# Side-chain replacements in a minibinder against CbiX

The target was the cobalamin biosynthesis protein CbiX.

Target sequence: MAGRALVLFAHGARDARWREPFDRLRERLAAQQPDVDTRLAFLELMAPDLPGTIADLAANGTQSITIVPVFFGQGGHLRRDLPALVAQCTQAHPALSIRCADAVGEDDAVLDAIAGYCVRQLG

Starting binder sequence: SSEKEERVDEIMADLYKFLGRLMKKVYKIALEKGMSEEEARKVKEKAFKIFFKLAKEYEKFLRRQARQ

This is the structural model for those sequences.
Amino acid sequence: MAGRALVLFAHGARDARWREPFDRLRERLAAQQPDVDTRLAFLELMAPDLPGTIADLAANGTQSITIVPVFFGQGGHLRRDLPALVAQCTQAHPALSIRCADAVGEDDAVLDAIAGYCVRQLG
Amino acid sequence: SSEKEERVDEIMADLYKFLGRLMKKVYKIALEKGMSEEEARKVKEKAFKIFFKLAKEYEKFLRRQARQ
Repeated sequence: MAGRALVLFAHGARDARWREPFDRLRERLAAQQPDVDTRLAFLELMAPDLPGTIADLAANGTQSITIVPVFFGQGGHLRRDLPALVAQCTQAHPALSIRCADAVGEDDAVLDAIAGYCVRQLG
Repeated sequence: SSEKEERVDEIMADLYKFLGRLMKKVYKIALEKGMSEEEARKVKEKAFKIFFKLAKEYEKFLRRQARQ
């Protein structure tokens, strides 16, 4: 029962090159987890969006989706709106198991890794 | 619009809070790796300058988008 997906969720931008580091992250994750369908979706300004990505995954036989928000600053609107959007997607796809992880910027291990990198470069 | 500018304000407030948390960890890790307090402070200060500059460029970017 493999039907697992991971959706990297990022803020979009008008400059198309904005997505390049997220594309590299997606590629790295996909190589490390070849049995997981790894996607990139955007909040705004760039395609695809989250509902469209989830609908496509559902149509392709996905059963379980983990959404990973790649944010270091979300803002109050996103803290309110993302759970609502996830709930909306869950209601639209009752056969899917959808969960949303904490944003990467909230994770202490991520923070430790960034800080460790800084110390190695500057010290 | 005013709503779009307010969203940018909220994003930037969270980002500066994140930056503060990051700087505390930079200092702590520098000390754990054997740096003196003076050395750790200098590493933290250098890291802060880099990330603050990036945050200000990101803010300019977000505000340009919000004006449309």

All structures described here, and every gain, loss or tie, were calculated rather than measured.

## 1. Mutant E5L/I29T

In the binder's first helix, Glu5 had no lasting target contact, while Ile29 rested against the target's Ala115 and Val119. Computed binding was about level with that of the parent (the best design so far), which was kept. Leu5 made no steady contact either. Thr29 touched only Val119, and binder Val43 lost its contact with that residue.

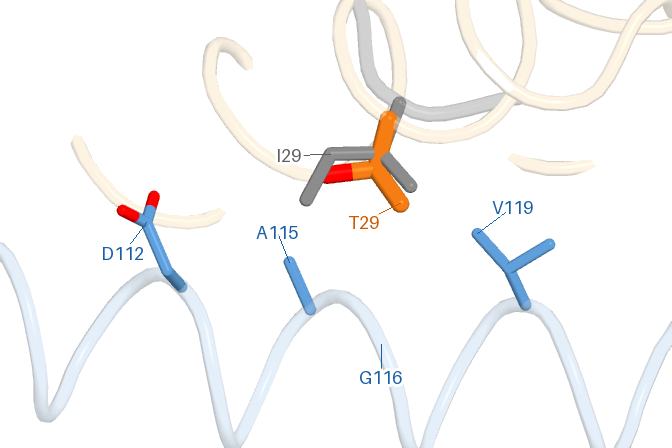
I29T near target Ala115 and Val119, with the old side chain gray, the new one orange and target residues blue. Only one of the repeated predictions is pictured each time, with dashes for its possible hydrogen bonds; some don't hold up in repeat predictions, and the text doesn't count them.

## 2. Mutant I29T

Here Ile29, the binder's neighbor to target Ala115 and Val119, was replaced alone. The calculation showed no real preference, so the parent stayed. Threonine again retained only Val119. It is β-branched like isoleucine, and its methyl group apparently supplied enough nonpolar surface.

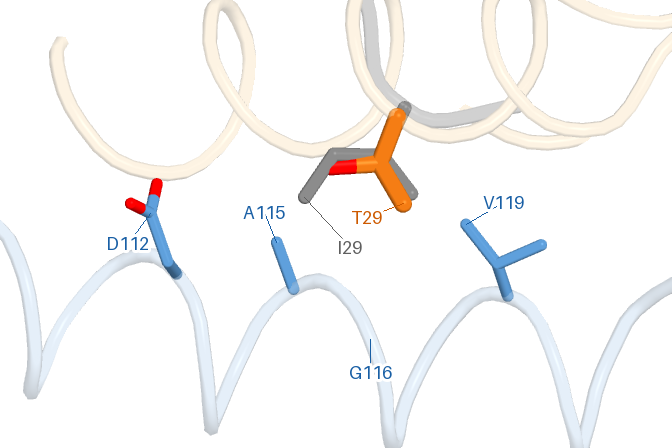
I29T with target Asp112, Ala115, Gly116 and Val119.

## 3. Mutant K4P/R7L/E37K

Binder Arg7, early in the first helix, lay against target His77; Lys4 and the second helix's Glu37 had no steady target contacts. The mutant came out ahead in the prediction and became the parent.

Leu7 touched both His77 and target Leu43, while Pro4 and Lys37 stayed clear. Binder Glu10 gained packing against Gly76 and His77, and binder Ile11 against His11. Lost were Glu10's hydrogen bond to the Gly76 backbone and the salt bridges from binder Asp14 and Arg21 to target Arg79 and Glu106. Better nonpolar packing may have outweighed these losses, although no replacement was tested separately.

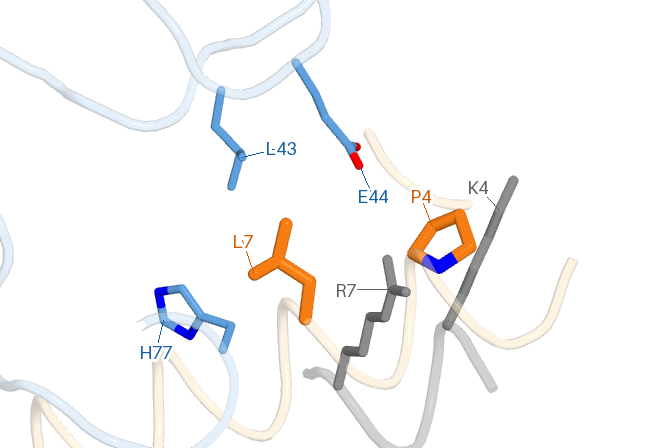
R7L and K4P with target Leu43, Glu44 and His77.

## 4. Mutant F61T

Phe61, in the binder's second helix, contacted target Ala13, Asp15 and Trp18. The modelled interaction became much weaker, and the mutant was dropped. No reliable binding arrangement emerged. A small, polar threonine probably could not cover the surface that the aromatic ring had shared with Ala13 and Trp18.

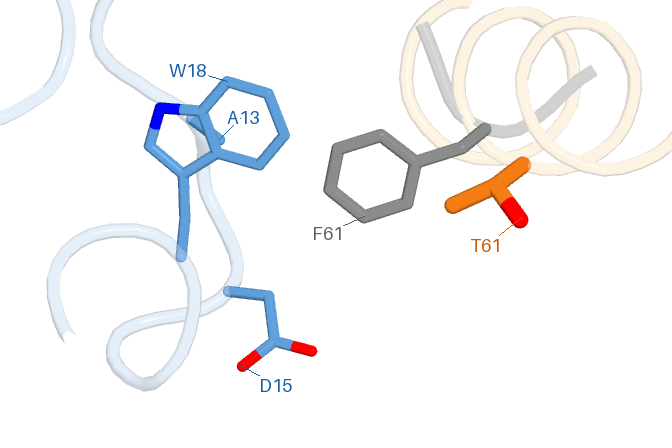
F61T beside target Ala13, Asp15 and Trp18.

## 5. Mutant K25F/Q68E

Binder Lys25, in the first helix, lay against target Leu111 and Asp112 and formed a salt bridge with the latter. The C-terminal Gln68 touched target Arg14. The score was essentially unchanged, and the parent remained.

Phe25 contacted Asp108, Leu111 and Asp112, whereas Glu68 only grazed Arg14. Binder Lys28 took over the salt bridge to Asp112, perhaps compensating for the missing lysine. Other changes ran both ways: binder Phe18 reached target Ile114, for example, but binder Tyr58 lost its hydrogen bond to target His11.

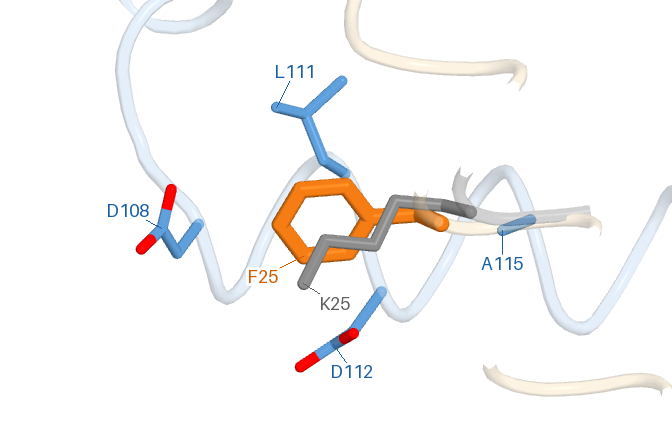
K25F among target Asp108, Leu111, Asp112 and Ala115.

## 6. Mutant E6N

Near the start of the first helix, binder Glu6 formed a salt bridge with target Arg80. Computed binding went down, so the replacement was discarded. Asn6 had no steady contact. Being shorter and uncharged, it could not reproduce the ion pair, which may explain the decline.

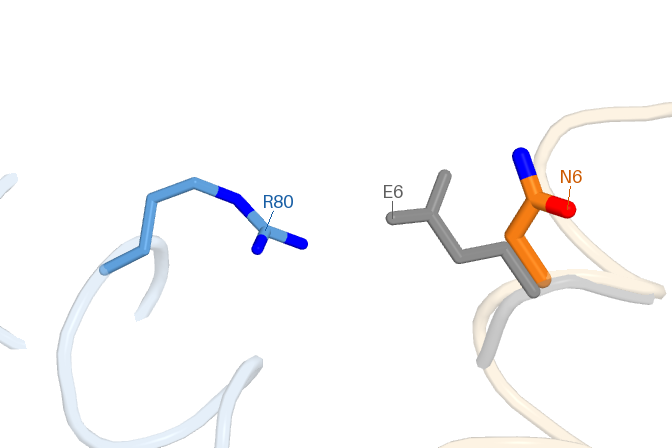
E6N and target Arg80.

## 7. Mutant I11L/F18M/K46L

In the binder's first helix, Ile11 touched target His11, and Phe18 sat against Phe72, Gly105 and Leu111. Lys46, in the second helix, met target Leu122. The calculation strongly disfavored the mutant, and the parent was retained. No dependable complex was obtained. Exchanging the rigid ring at position 18 for flexible methionine was a plausible cause, but this mutant could not separate the three effects.

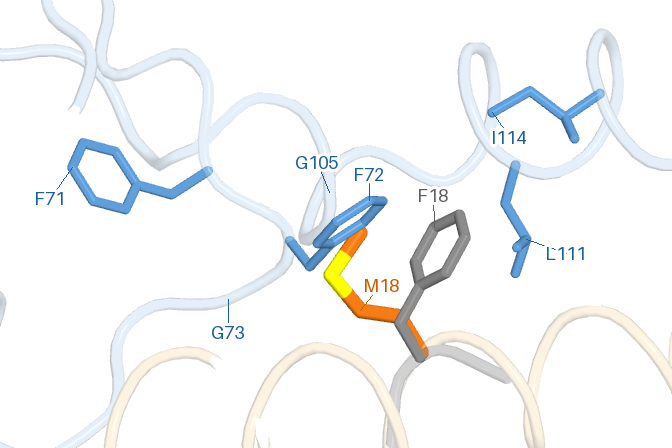
F18M, overlaid on the parent's pose, with target Phe72, Gly105 and Leu111.

## 8. Mutant E10Q/R21P/K25A

These first-helix residues all made polar contacts. Binder Glu10 paired with target Arg80, packed against Gly76 and His77, and hydrogen-bonded to the His77 backbone. Arg21 bonded to the Gly105 backbone and paired with Asp108, Lys25 paired with Asp112, and both touched Leu111.

The mutant fell far behind in the prediction and was set aside. Its placement on the target was uncertain. The charges behind those salt bridges were gone, and a mid-helix proline, lacking an amide hydrogen, may also have distorted the backbone.

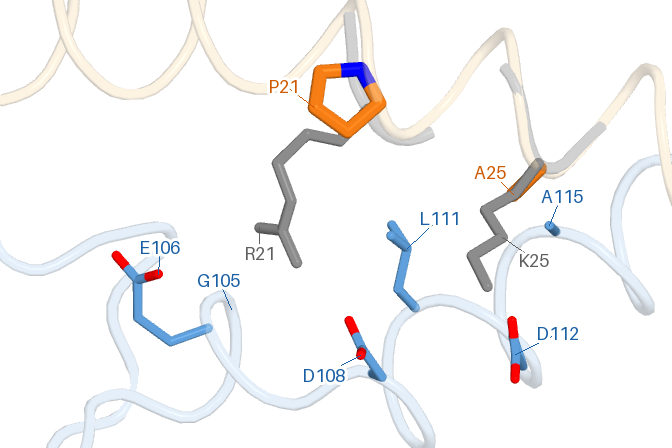
R21P and K25A, superimposed on the parent's pose, near target Gly105, Asp108, Leu111 and Asp112.

## 9. Mutant I11L

Binder Ile11, which touched His11 in a target loop, was now replaced alone. The modelled interaction grew stronger, and this mutant became the parent. Leu11 kept His11 and added target Phe71. Leucine branches farther from the backbone than isoleucine, which probably let it reach the ring. The result also pointed to F18M, K46L or the combination as the trouble in mutant 7.

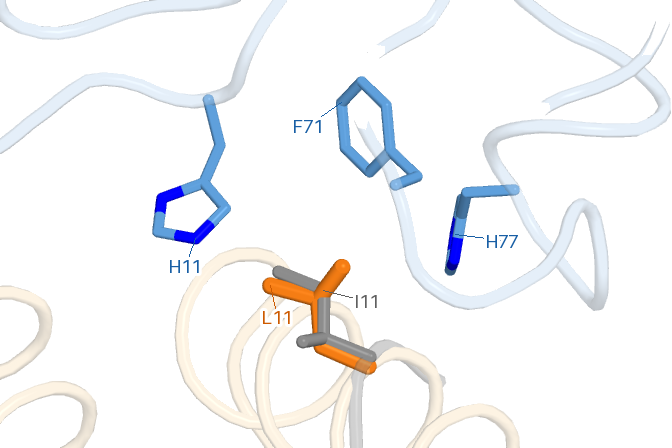
I11L with target His11, Phe71 and His77.

## 10. Mutant L11F/K33L

Binder Leu11 contacted target His11 and Phe71, while Lys33, late in the first helix, lay against target Val119. By the score the mutant was greatly inferior, and it was not kept. It could not be positioned with confidence. Phenylalanine may have crowded a space that suited leucine, though K33L could also have been responsible.

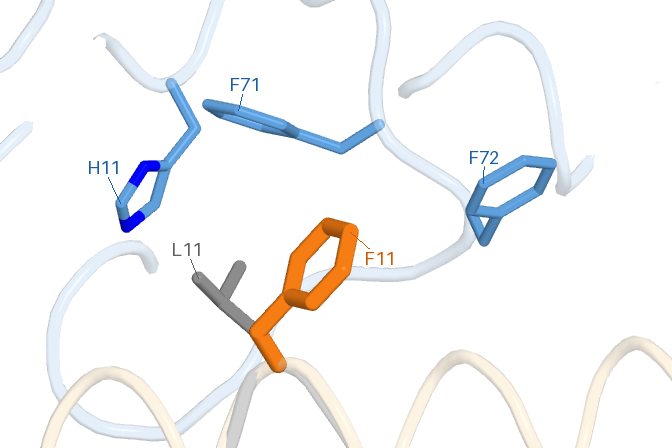
L11F next to target His11, Phe71 and Phe72.

## 11. Mutant E3D/E6V/L22M

In this parent, neither Glu3 nor Glu6 held a steady target contact. Binder Leu22, midway along the first helix, packed against target Leu111, Ile114 and Ala115. Computed binding dropped sharply, leaving the parent in place. No trustworthy pose resulted. Methionine might have fitted this nonpolar patch poorly, but aspartate and valine are also weaker helix formers than glutamate, so the cause remained open.

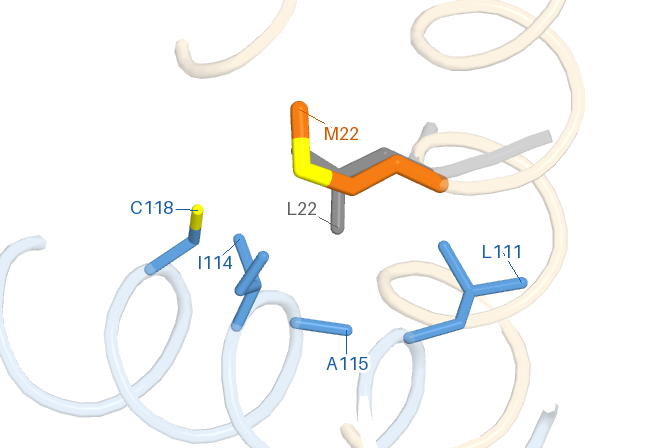
L22M against target Leu111, Ile114, Ala115 and Cys118.

## 12. Mutant Q68E

The binder's terminal Gln68 touched target Arg14 and made a backbone hydrogen bond with it. The replacement was disfavored by the calculation and was not carried forward. Glu68 still touched Arg14, with a salt bridge in place of the hydrogen bond. These contacts did not readily explain the decline, particularly as mutant 5 had carried Q68E without a net loss.

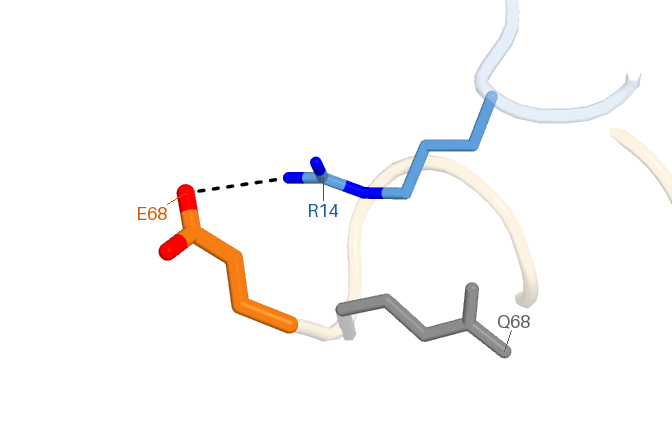
Q68E beside target Arg14.

## 13. Mutant E6F/L22D/F61V

Binder Glu6 had no lasting partner, Leu22 lay on target Leu111, Ile114 and Ala115, and Phe61 met target Ala13 and Trp18. The prediction put this mutant far behind, and the parent stood. No credible complex formed in the model. Aspartate would bring a charge into a nonpolar patch, while valine, like threonine earlier, removed the ring at position 61. Either could have been costly.

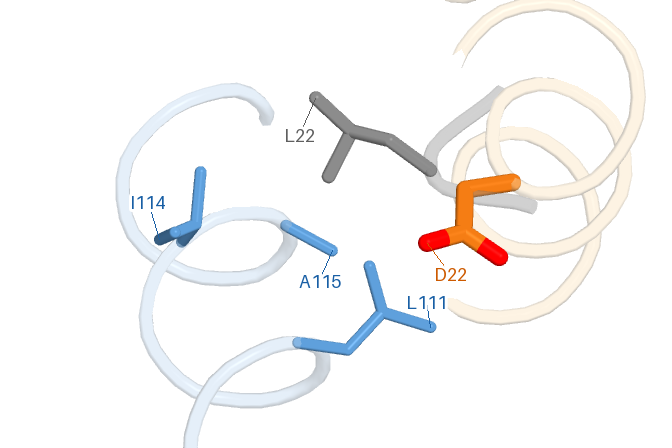
L22D, placed on the parent's pose, with target Leu111, Ile114 and Ala115.

## 14. Mutant F18L

Phe18, in the binder's first helix, spanned target Phe72, Gly105 and Leu111. The modelled interaction weakened greatly, so phenylalanine was retained. The mutant had no well-defined pose. Since leucine is also hydrophobic, the ring's size and flat shape probably mattered, allowing it to meet Phe72 and lie close to a glycine. The methionine in mutant 7 fitted the same interpretation.

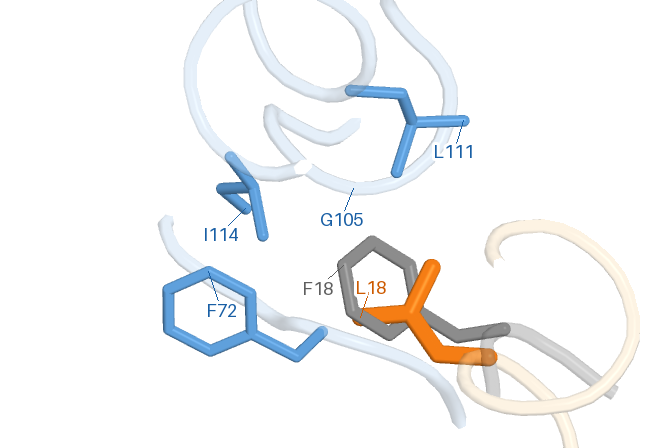
F18L among target Phe72, Gly105, Leu111 and Ile114.

## 15. Mutant L11M/Q65F

Binder Leu11 touched target His11 and Phe71. Gln65, late in the second helix, packed against target Ala13 and Arg14 and shared backbone hydrogen bonds with Arg14. The calculation heavily disfavored the pair, and neither replacement was kept. The model gave no secure placement. A phenylalanine side chain cannot hydrogen-bond as glutamine does, and methionine may have fitted less well than leucine; their contributions were unresolved.

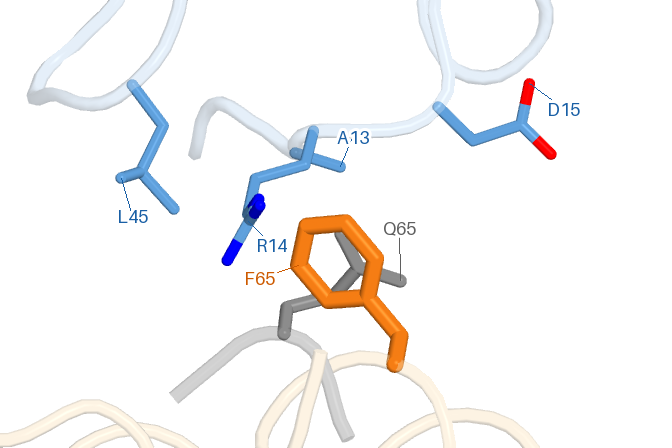
Q65F near target Ala13, Arg14, Asp15 and Leu45.

## 16. Mutant I29T/Q68V

Binder Ile29 contacted target Ala115 and Val119, and Gln68 touched and hydrogen-bonded to target Arg14. The mutant was superior by the score, and both replacements were adopted. Thr29 kept only Val119, while Val68 scarcely reached Arg14, so these contacts did not account for the gain. The earlier neutrality of I29T hinted at a role for Q68V, but that test had used a different parent, and Q68V was never tried alone.

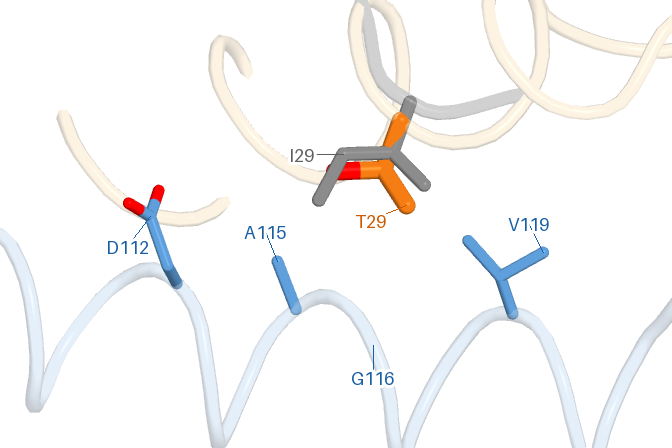
I29T alongside target Asp112, Ala115, Gly116 and Val119.

## The resulting design

Mutant 16 was the best design overall. It carried K4P/R7L/I11L/I29T/E37K/Q68V and came out far ahead of the start in the prediction, with a confidently modelled interface.

Final binder sequence: SSEPEELVDELMADLYKFLGRLMKKVYKTALEKGMSKEEARKVKEKAFKIFFKLAKEYEKFLRRQARV

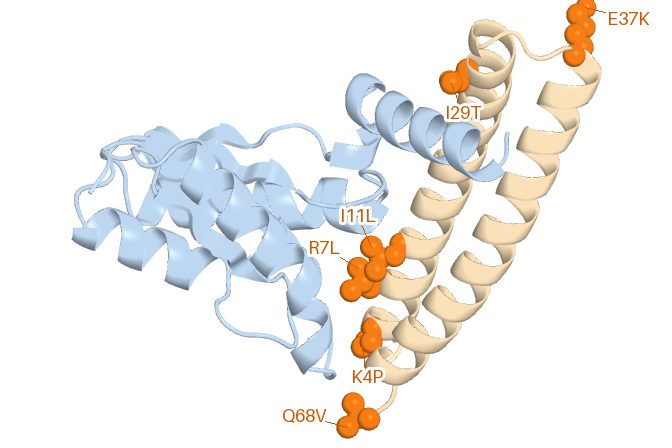
The final complex, with the target pale blue, the binder pale orange and side chains differing from the start as orange spheres.

## What the predictions favored

The clearest preferences were for phenylalanine at binder position 18, against target Phe72, Gly105 and Leu111, and at position 61, against Ala13 and Trp18. Leucine was favored over isoleucine at 11, beside His11 and Phe71. With less direct evidence, leucine also suited position 7, against Leu43 and His77, and position 22, against Leu111, Ile114 and Ala115.

Polar contacts accompanied this nonpolar packing. Binder Glu6 and Glu10 paired with target Arg80, Arg21 with Asp108, and Lys25 with Asp112, while Gln65 and Tyr58 hydrogen-bonded to Arg14 and His11. Of these, only Glu6 was tested alone, and it was preferred to asparagine. Positions 25 and 29 appeared more tolerant, and the best design needed little contact from position 68.

The calculations argued against shrinking either key phenylalanine and, less conclusively, against a charge at 22, a proline at 21, or an aromatic ring at 11 or 65. A new salt bridge was not sufficient either: glutamate at 68 made one with Arg14, yet computed binding went down.